Side-chain changes in an antibody Fv directed at Immunity protein 35

The target was bacterial Immunity protein 35, with the sequence: MTPQTFRKKPVEIQARQLTAENVAEVAEWCGGLNVADLEWDYSQGAYYVPDGGGYVFAPFKTPGLVIRTLEGDHFAELTSFVICGVKGEFYSCKADIFAATYERI

The starting Fv, numbered sequentially along each chain, was: VH: EVKLVESGGGLVKPGGSLKLSCTASGIEFSKYAMSWVRQIPEKRLEWVASIDSDGSTYYPDSVKGRFTISRDNVRNILYLQMSSLRSEDTALYYCAREPGFSYWGQGTLVTVSS VL: DIVMTQAAFSNPVTLGTSASISCRSTKSLYDKNYGDLLYWYLQKPGQSPQLLIYQAKKRFSGVPDRFSSSGSGTDFTLRISRVEAEDVGVYYCAQDLELPYTFGGGTKLEIK

Folding the sequences together gives this model.
């Protein structure tokens, strides 16, 4: 079957940009984990996420947040936007992608 | 299994140039900072270059301006381009994965001699 | 630069007994987010260095539990209980708190 073209319906979302100052607060808002509270495993080269999450790859000493998404745990670095979708689901995108795809209202 | 293999060492005259390579396997190479560390005969270990995953590079004053670290994340190869070589650059050169130099290669010998 | 200082030789030990190796830094290696950024390596004869301890006290994968490390800030000690012949080599400490990353001069473990 060949690809078909669709246009996404416009929706409004809530988002917060990660900063060094707000990571802990954003973690609580989205139910995520501040990487400052996680162990970076030198053998695996990754943050260990407790409670069955496994490992999330990110560079050592890179501040940010682990977001528990529908597709698994993902790392969001500073300057990324953490987004609450219309069904209350959380995910992130990088600042340049956010600027290209969302506008403030 | 993580494996780092250096190559490109040899004998070179002072003022000369040499390019070292390190092939990495068993890791997601593009995600990690990488280093070159040298061991001068009868002397301790000395860090000589780092490159992080975004391509930023770092050097101690002893080699800054003479050595260039680079990486090919498609082929998983770390490089060290050395120029203006001096006799004190004679050493066994290791590549290592950061942080903490957690994995090391076997080293490649560089001898700078008249 | 952070200077890392080790004695060149340990006190000779009898196989099956314990050894201690000291490392001192000229500046605290403590990072508020990552603990003490102090590392221990063993270089066995004819081999490259291998990581033993990271973050001052955590054993790297595959390192026997007879290796342990203590200390904080500027003073650190690697302890080897029940020394075996395979433990012979040079032990290095290092820091990656700040550039340039620096190593101690190494301590050779001697067996009586």
């Amino acid at each position: 079957m060949t690809p078909q073209t669709f246009r996404k319906k416009p929706v409004e979302i809530q988002a917060r940009q990660l900063t060094a100052e707000n990571v802990a607060e954003v973690a609580e808002w989205c139910g995520g984990l501040n990487v400052a509270d996680l162990e970076w495993d030198y053998s695996q080269g990754a943050y260990y996420v407790p409670d069955g999450g496994g490992y999330v790859f990110a560079p050592f000493k890179t501040p940010g947040l682990v977001i528990r998404t529908l597709e698994g745990d993902h790392f969001a670095e500073l300057t990324s936007f953490v987004i609450c979708g219309v069904k209350g689901e959380f995910y992130s995108c990088k600042a340049d992608i956010f600027a290209a795809t969302y506008e403030r209202i | 299994e993580v494996k780092l293999v250096e190559s490109g060492g040899g004998l070179v005259k002072p003022g000369g140039s040499l390019k070292l390579s390190c092939t990495a396997s068993g890791i997601e190479f593009s995600k990690y900072a990488m280093s070159w560390v040298r061991q001068i005969p009868e002397k301790r270990l000395e860090w000589v270059a780092s490159i992080d995953s975004d391509g930023s590079t770092y050097y101690p004053d002893s080699v800054k301006g003479r050595f260039t670290i680079s990486r090919d994340n498609v082929r998983n190869i770390l490089y060290l381009q050395m120029s203006s070589l001096r006799s004190e650059d004679t050493a066994l050169y290791y590549c290592a994965r950061e942080p903490g130099f957690s994995y090391w290669g076997q080293g490649t010998l560089v001898t700078v001699s008249s | 630069d952070i200077v890392m200082t080790q004695a060149a030789f340990s006190n000779p030990v009898t196989l099956g007994t314990s050894a201690s190796i000291s490392c001192r830094s000229t500046k605290s290696l403590y990072d508020k987010n990552y603990g003490d950024l102090l590392y221990w390596y063993l270089q066995k004869p004819g081999q490259s260095p291998q990581l033993l301890i990271y973050q001052a006290k955590k054993r790297f994968s595959g390192v026997p539990d007879r290796f342990s490390s203590s200390g904080s800030g500027t003073d650190f000690t690697l302890r080897i209980s029940r020394v075996e012949a395979e433990d012979v080599g040079v032990y290095y400490c290092a820091q990656d708190l700040e550039l340039p990353y620096t190593f101690g001069g190494g301590t050779k473990l001697e067996i009586k």

All structures and changes in binding described here were predicted by computation, and none was measured.

The first candidate carried heavy P99H in CDR-H3, where the proline rested against target Trp40, Tyr42 and Phe60. The change was predicted to weaken binding relative to the starting design, which remained the running best. The complex could not be modelled reliably, but a larger, polar histidine may have fitted poorly among aromatic rings that suited the compact proline.

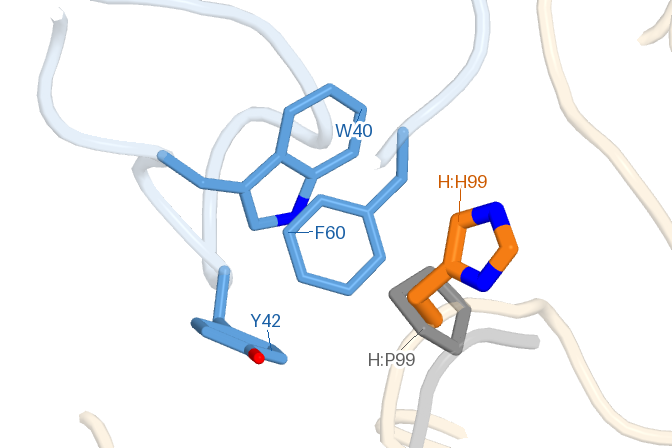
Heavy P99H is shown with the old side chain in gray, the new one in orange, and target Trp40, Tyr42 and Phe60 in blue. Dashes in these pictures mark polar contacts in a single prediction; only those that persist from model to model count as bonds in the text.

The second candidate combined heavy G100E in CDR-H3 with light L97E in CDR-L3. The glycine only grazed target Tyr42, and the leucine had no persistent contact with the target. The pair was computed to be unfavorable and was dropped. No dependable binding geometry emerged. Crowding beside target Tyr42 or the added negative charge could have been responsible, but the two changes were not separated.

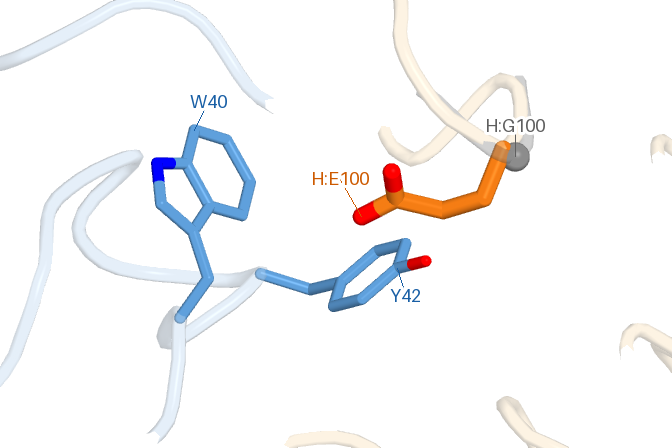
Heavy G100E is overlaid on the earlier design's pose, beside target Trp40 and Tyr42.

Heavy G100I and heavy S102K were then made together, replacing CDR-H3 residues that each brushed target Tyr42. Predicted binding was weaker, and neither change was kept. The placement of the new side chains was uncertain. Both added bulk, for which this part of the loop may have had little room.

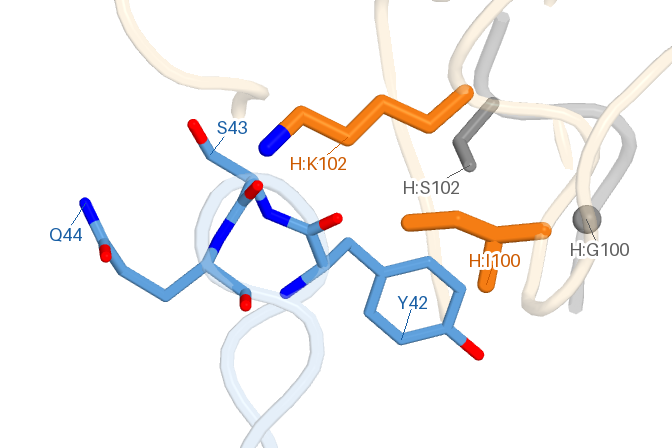
Heavy S102K and G100I are overlaid on the earlier design's pose, with target Tyr42, Ser43 and Gln44.

The next candidate carried light Y34Q in CDR-L1, where the tyrosine lay against target Phe60 and Lys61. The change was predicted to be deleterious and was set aside. The model gave no trustworthy contacts for the glutamine. In the context of the starting design, the aromatic ring may have helped to hold the Fv in position.

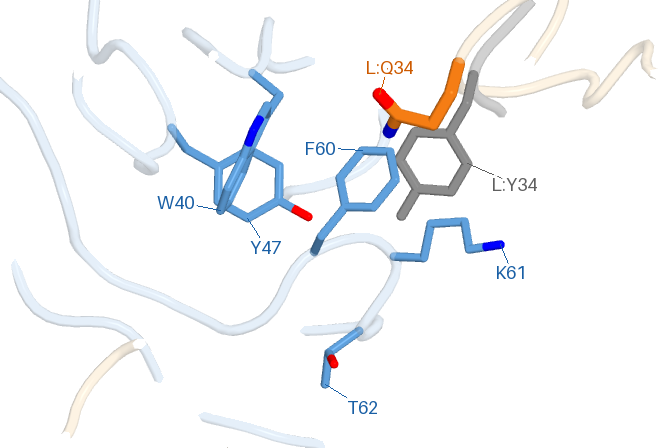
Light Y34Q is shown with target Trp40, Tyr47, Phe60, Lys61 and Thr62.

Light Y34S was paired with light Y39E, also in CDR-L1. Light Tyr34 contacted target Phe60 and Lys61, while light Tyr39 packed against target Tyr42 and hydrogen-bonded to it. Together the changes were predicted to weaken binding, leaving the starting design as the running best. The bound arrangement was unresolved. Loss of aromatic packing was a plausible cause, although it could not be assigned to either position alone.

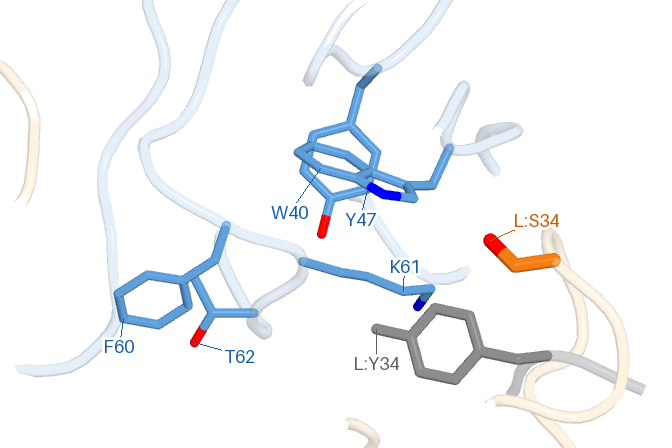
Light Y34S is shown near target Trp40, Tyr47, Phe60, Lys61 and Thr62.

Heavy Y32Q altered a CDR-H1 tyrosine that lay against target Trp40 and Gly45 and hydrogen-bonded to the Gly45 backbone. Predicted binding was much stronger, and this candidate became the running best. The glutamine kept the backbone hydrogen bond without the ring's packing. Elsewhere, heavy Arg97 gained a hydrogen bond to the target Ser43 backbone as heavy Tyr103 lost its own, light Tyr34 formed one to target Tyr47, and light Leu37 came against target Lys61. The slimmer side chain may have preserved a useful polar contact while letting the wider interface settle.

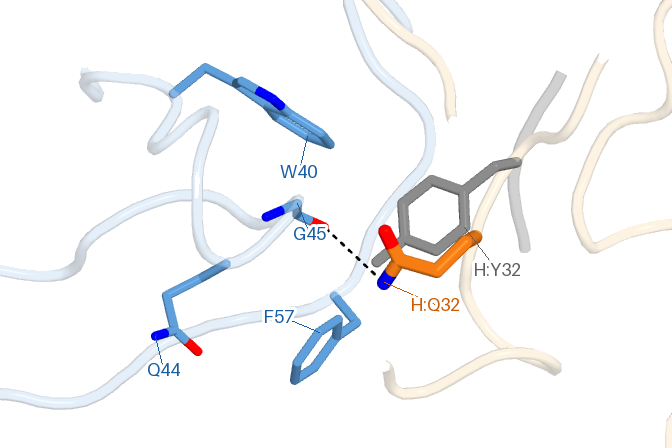
Heavy Y32Q is shown with target Trp40, Gln44, Gly45 and Phe57.

With heavy Gln32 in place, the next candidate added heavy R97V and light Y39L. The CDR-H3 arginine hydrogen-bonded to the backbone of target Tyr42 and Ser43, and the tyrosine held target Tyr42 through packing and a hydrogen bond. The combination was computed to be strongly unfavorable and was discarded. No reliable complex was obtained. Neither aliphatic side chain could form the original hydrogen bonds, which probably contributed, though the share of each change was unknown.

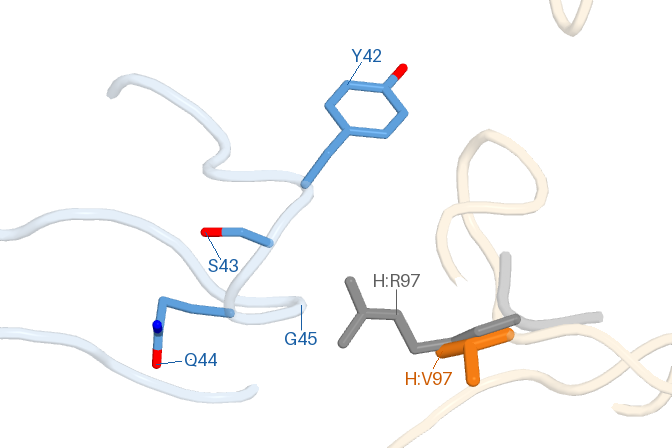
Heavy R97V is shown with target Tyr42, Ser43, Gln44 and Gly45.

Light Y34Q was then tried in the design carrying heavy Gln32, where light Tyr34 hydrogen-bonded to target Tyr47 as well as touching Phe60 and Lys61. The change was predicted to be roughly neutral and was not adopted. The glutamine retained contact only with target Phe60. Since the same change had been unfavorable earlier, heavy Y32Q appeared to have made the interface less dependent on this ring.

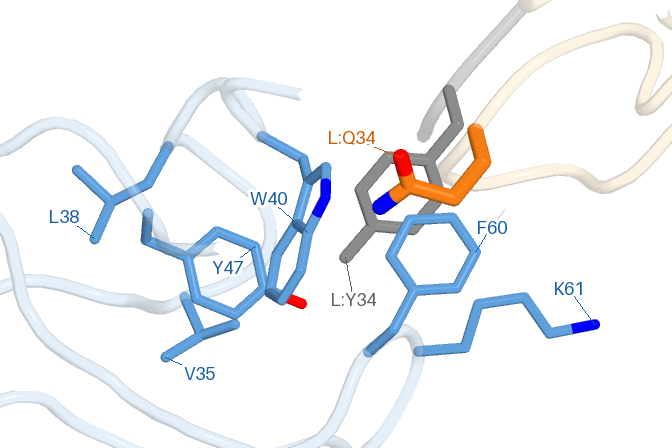
Light Y34Q is shown among target Val35, Leu38, Trp40, Tyr47, Phe60 and Lys61.

Heavy Q32T replaced the glutamine that hydrogen-bonded to the backbone of target Gly45. It was predicted to weaken binding, so the glutamine stayed. The threonine made no lasting contact with the target. It was probably too short to reach a backbone group that both tyrosine and glutamine had engaged.

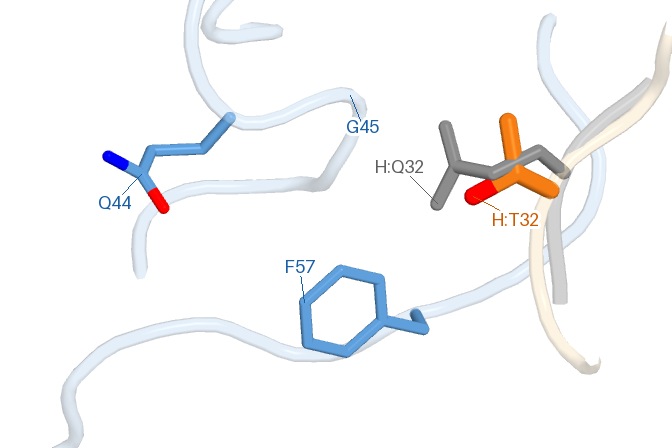
Heavy Q32T is shown with target Gln44, Gly45 and Phe57.

The following candidate carried heavy G100K alone, at the glycine that skimmed target Tyr42. Predicted binding was much weaker, and the running best was retained. The lysine could not be placed with confidence. In line with the earlier paired changes, the result suggested that this position lacked room for a large side chain or needed the backbone freedom of glycine.

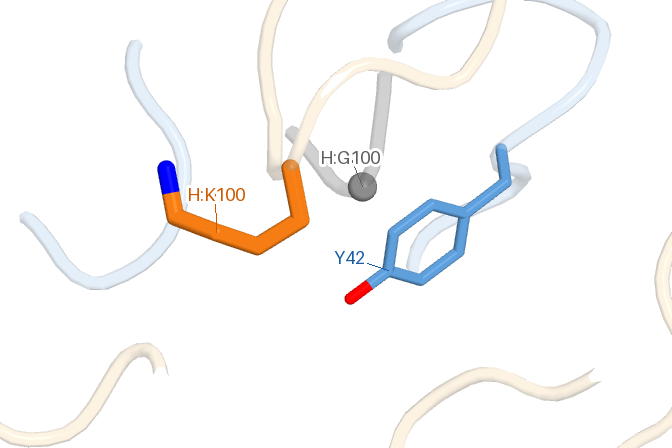
Heavy G100K is shown beside target Tyr42.

Light Y39R was combined with light K58F in CDR-L2. The tyrosine packed against and hydrogen-bonded to target Tyr42. The lysine, which had formed a salt bridge with target Glu39 in the starting design, made only marginal contact with it in the running best. The pair was predicted to be highly deleterious and was not kept. Its binding geometry remained uncertain. Disruption around target Tyr42 would fit every candidate that replaced light Tyr39, but each of those also carried another change.

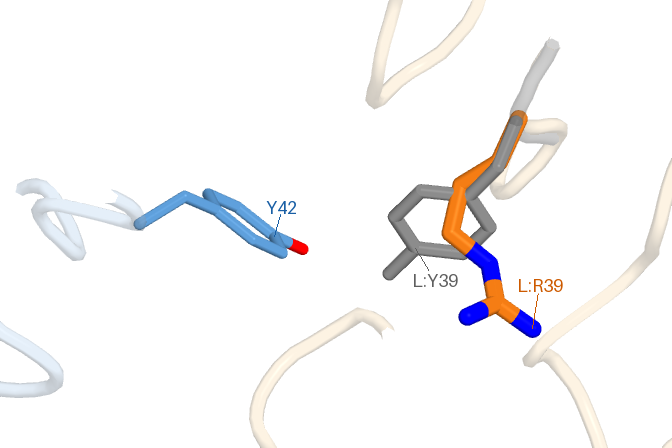
Light Y39R is overlaid on the earlier design's pose, next to target Tyr42.

Light L37N changed a CDR-L1 leucine that leaned on target Lys61. Predicted binding was about the same, and the leucine was retained. The asparagine hydrogen-bonded to target Lys61, but light Tyr34 lost its hydrogen bond to target Tyr47, light Gln55 its packing against target Tyr42, and light Leu97 a backbone hydrogen bond with target Lys61. The gain and the losses may have roughly cancelled.

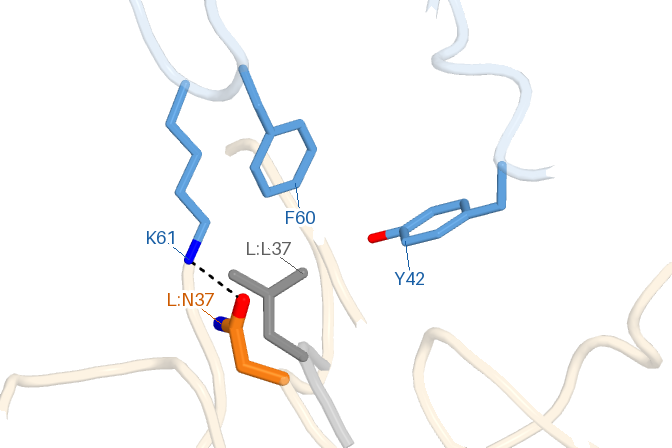
Light L37N is shown with target Tyr42, Phe60 and Lys61.

Light Y34H replaced the tyrosine that hydrogen-bonded to target Tyr47 and lay against Phe60 and Lys61. The change was predicted to strengthen binding and joined heavy Y32Q in the running best. The histidine packed against target Tyr47 and Phe60 and hydrogen-bonded to the Phe60 backbone, while light Asp96 regained a backbone hydrogen bond with target Lys61 seen in the starting design. The smaller ring probably fitted this site more closely than tyrosine, while offering aromatic packing that glutamine and serine could not.

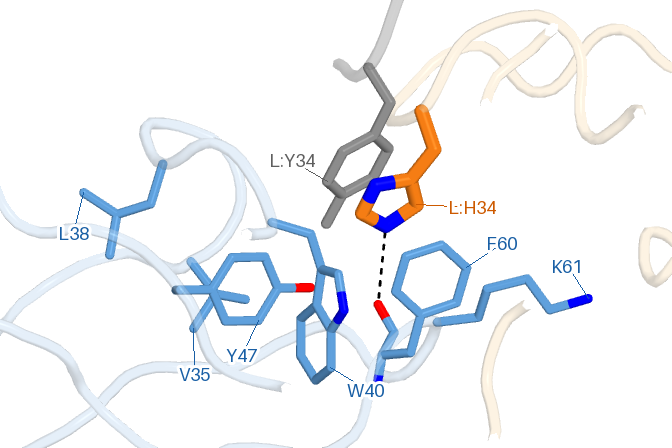
Light Y34H is shown among target Val35, Leu38, Trp40, Tyr47, Phe60 and Lys61.

Heavy G100D was made next, at the glycine that still lay at the edge of target Tyr42. It was computed to be strongly unfavorable and was dropped. No well-defined complex resulted. Because acidic and basic replacements had each fared badly on their own, limited space or loop conformation seemed a likelier explanation than the sign of the charge.

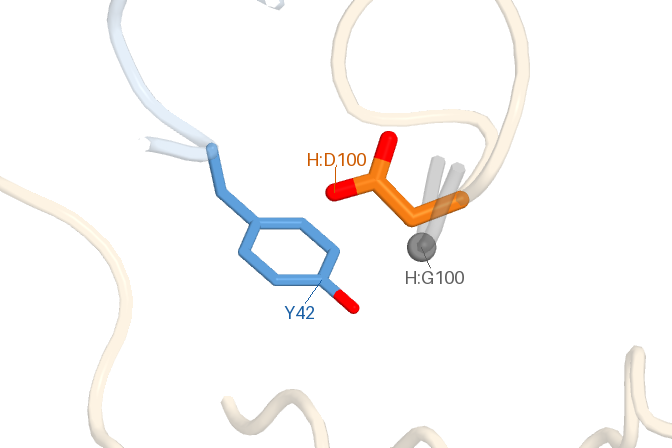
Heavy G100D is shown beside target Tyr42.

Light D31N and light N33L were introduced together in CDR-L1, where neither original residue touched the target consistently. The pair was predicted to be beneficial, and both changes entered the running best. Light Leu33 packed against target Ala36 and Lys61, whereas light Asn31 only brushed Lys61. Light His34 also gained packing with target Trp40 and a hydrogen bond to Tyr47, and heavy Tyr103 came to rest against target Ser43. The leucine may have extended the nonpolar interface, and removal of the aspartate's charge may have adjusted the loop, but neither change was tested alone.

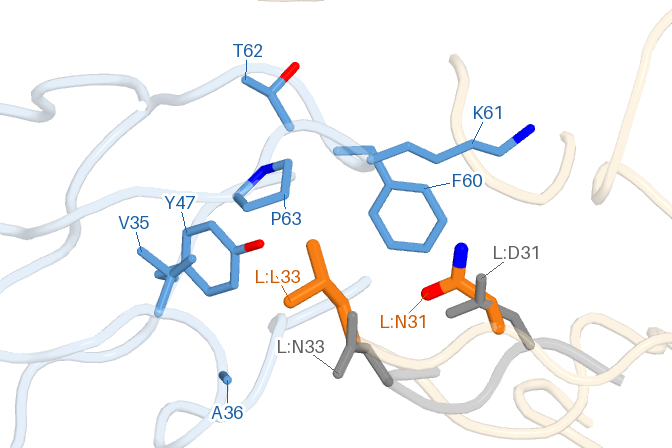
Light N33L and D31N are shown with target Val35, Ala36, Tyr47, Phe60, Lys61, Thr62 and Pro63.

Light Y54F removed the hydroxyl from a framework tyrosine that sat against target Tyr42. The change was predicted to be essentially neutral and was not carried forward. The phenylalanine made the same contact, suggesting that the ring accounted for the interaction and the hydroxyl added little.

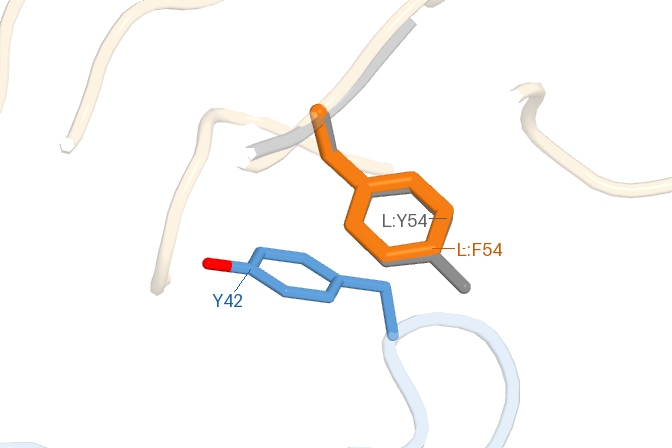
Light Y54F is shown next to target Tyr42.

Light K32Y altered a CDR-L1 lysine with no stable partner on the target. Predicted binding was largely unchanged, and the running best stood. The tyrosine made glancing contact with target Pro63, and neighboring light Leu33 gained packing against the same proline. These additions may have been too peripheral to matter.

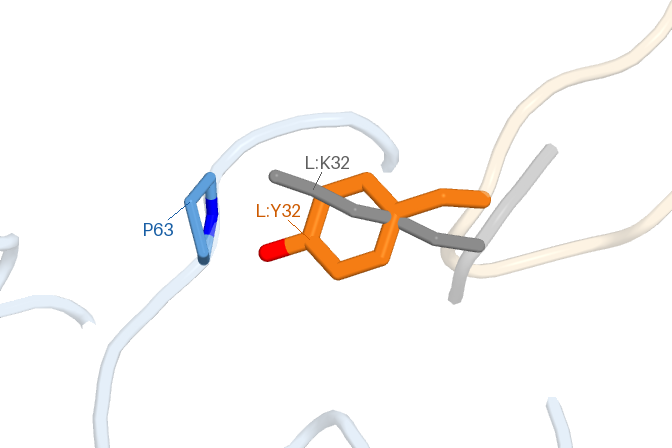
Light K32Y is shown with target Pro63.

The best design overall carried heavy Y32Q together with light D31N, N33L and Y34H, and its predicted binding was much stronger than that of the starting design. Its sequence was: VH: EVKLVESGGGLVKPGGSLKLSCTASGIEFSKQAMSWVRQIPEKRLEWVASIDSDGSTYYPDSVKGRFTISRDNVRNILYLQMSSLRSEDTALYYCAREPGFSYWGQGTLVTVSS VL: DIVMTQAAFSNPVTLGTSASISCRSTKSLYNKLHGDLLYWYLQKPGQSPQLLIYQAKKRFSGVPDRFSSSGSGTDFTLRISRVEAEDVGVYYCAQDLELPYTFGGGTKLEIK

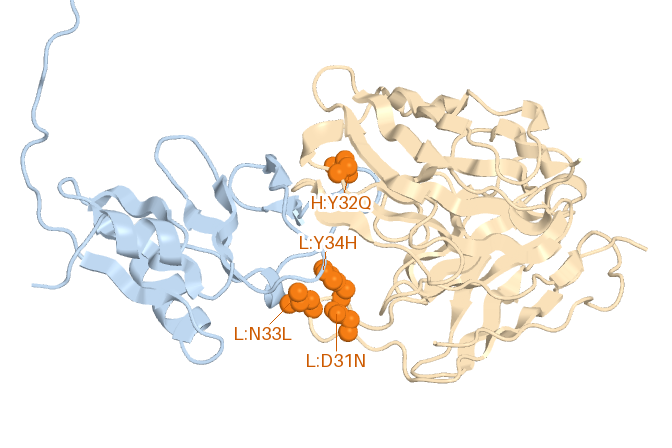
The whole final complex is shown with the target in pale blue, the Fv in pale orange, and the side chains that differ from the start as orange spheres.

Taken together, the predictions favored a binder that surrounded the aromatic residues of the target's loops and hydrogen-bonded to the nearby backbone. Target Tyr42 was central, enclosed by light Tyr39, Tyr54, Gln55 and Phe60 and by heavy Pro99, which also met target Trp40 and Phe60. Light Tyr39 supplied both a ring and a hydrogen bond, whereas a ring alone sufficed at light position 54. Heavy Arg97 bound the backbone of target Tyr42 and Ser43, and heavy Tyr103 also engaged Ser43. Around this core, heavy Glu28 and Lys31 lay against target Phe57, light Lys58 paired with target Glu39, and light Asp96 and Leu97 made backbone hydrogen bonds with target Lys61.

At heavy position 32, the predictions preferred a long, slim, polar glutamine to tyrosine or threonine. Its hydrogen bond to target Gly45 was not among the final contacts, however, so that bond may not fully explain the preference. At light position 34 they favored histidine, a small ring able both to pack and to hydrogen-bond among target Trp40, Tyr47 and Phe60. They also favored a nonpolar leucine at light position 33, facing target Ala36 and Lys61, in combination with a neutral asparagine at light position 31. They argued against replacing heavy Gly100 with a charged or bulky residue, against histidine at heavy position 99 and, on the evidence of paired changes only, against giving up heavy Arg97 or light Tyr39.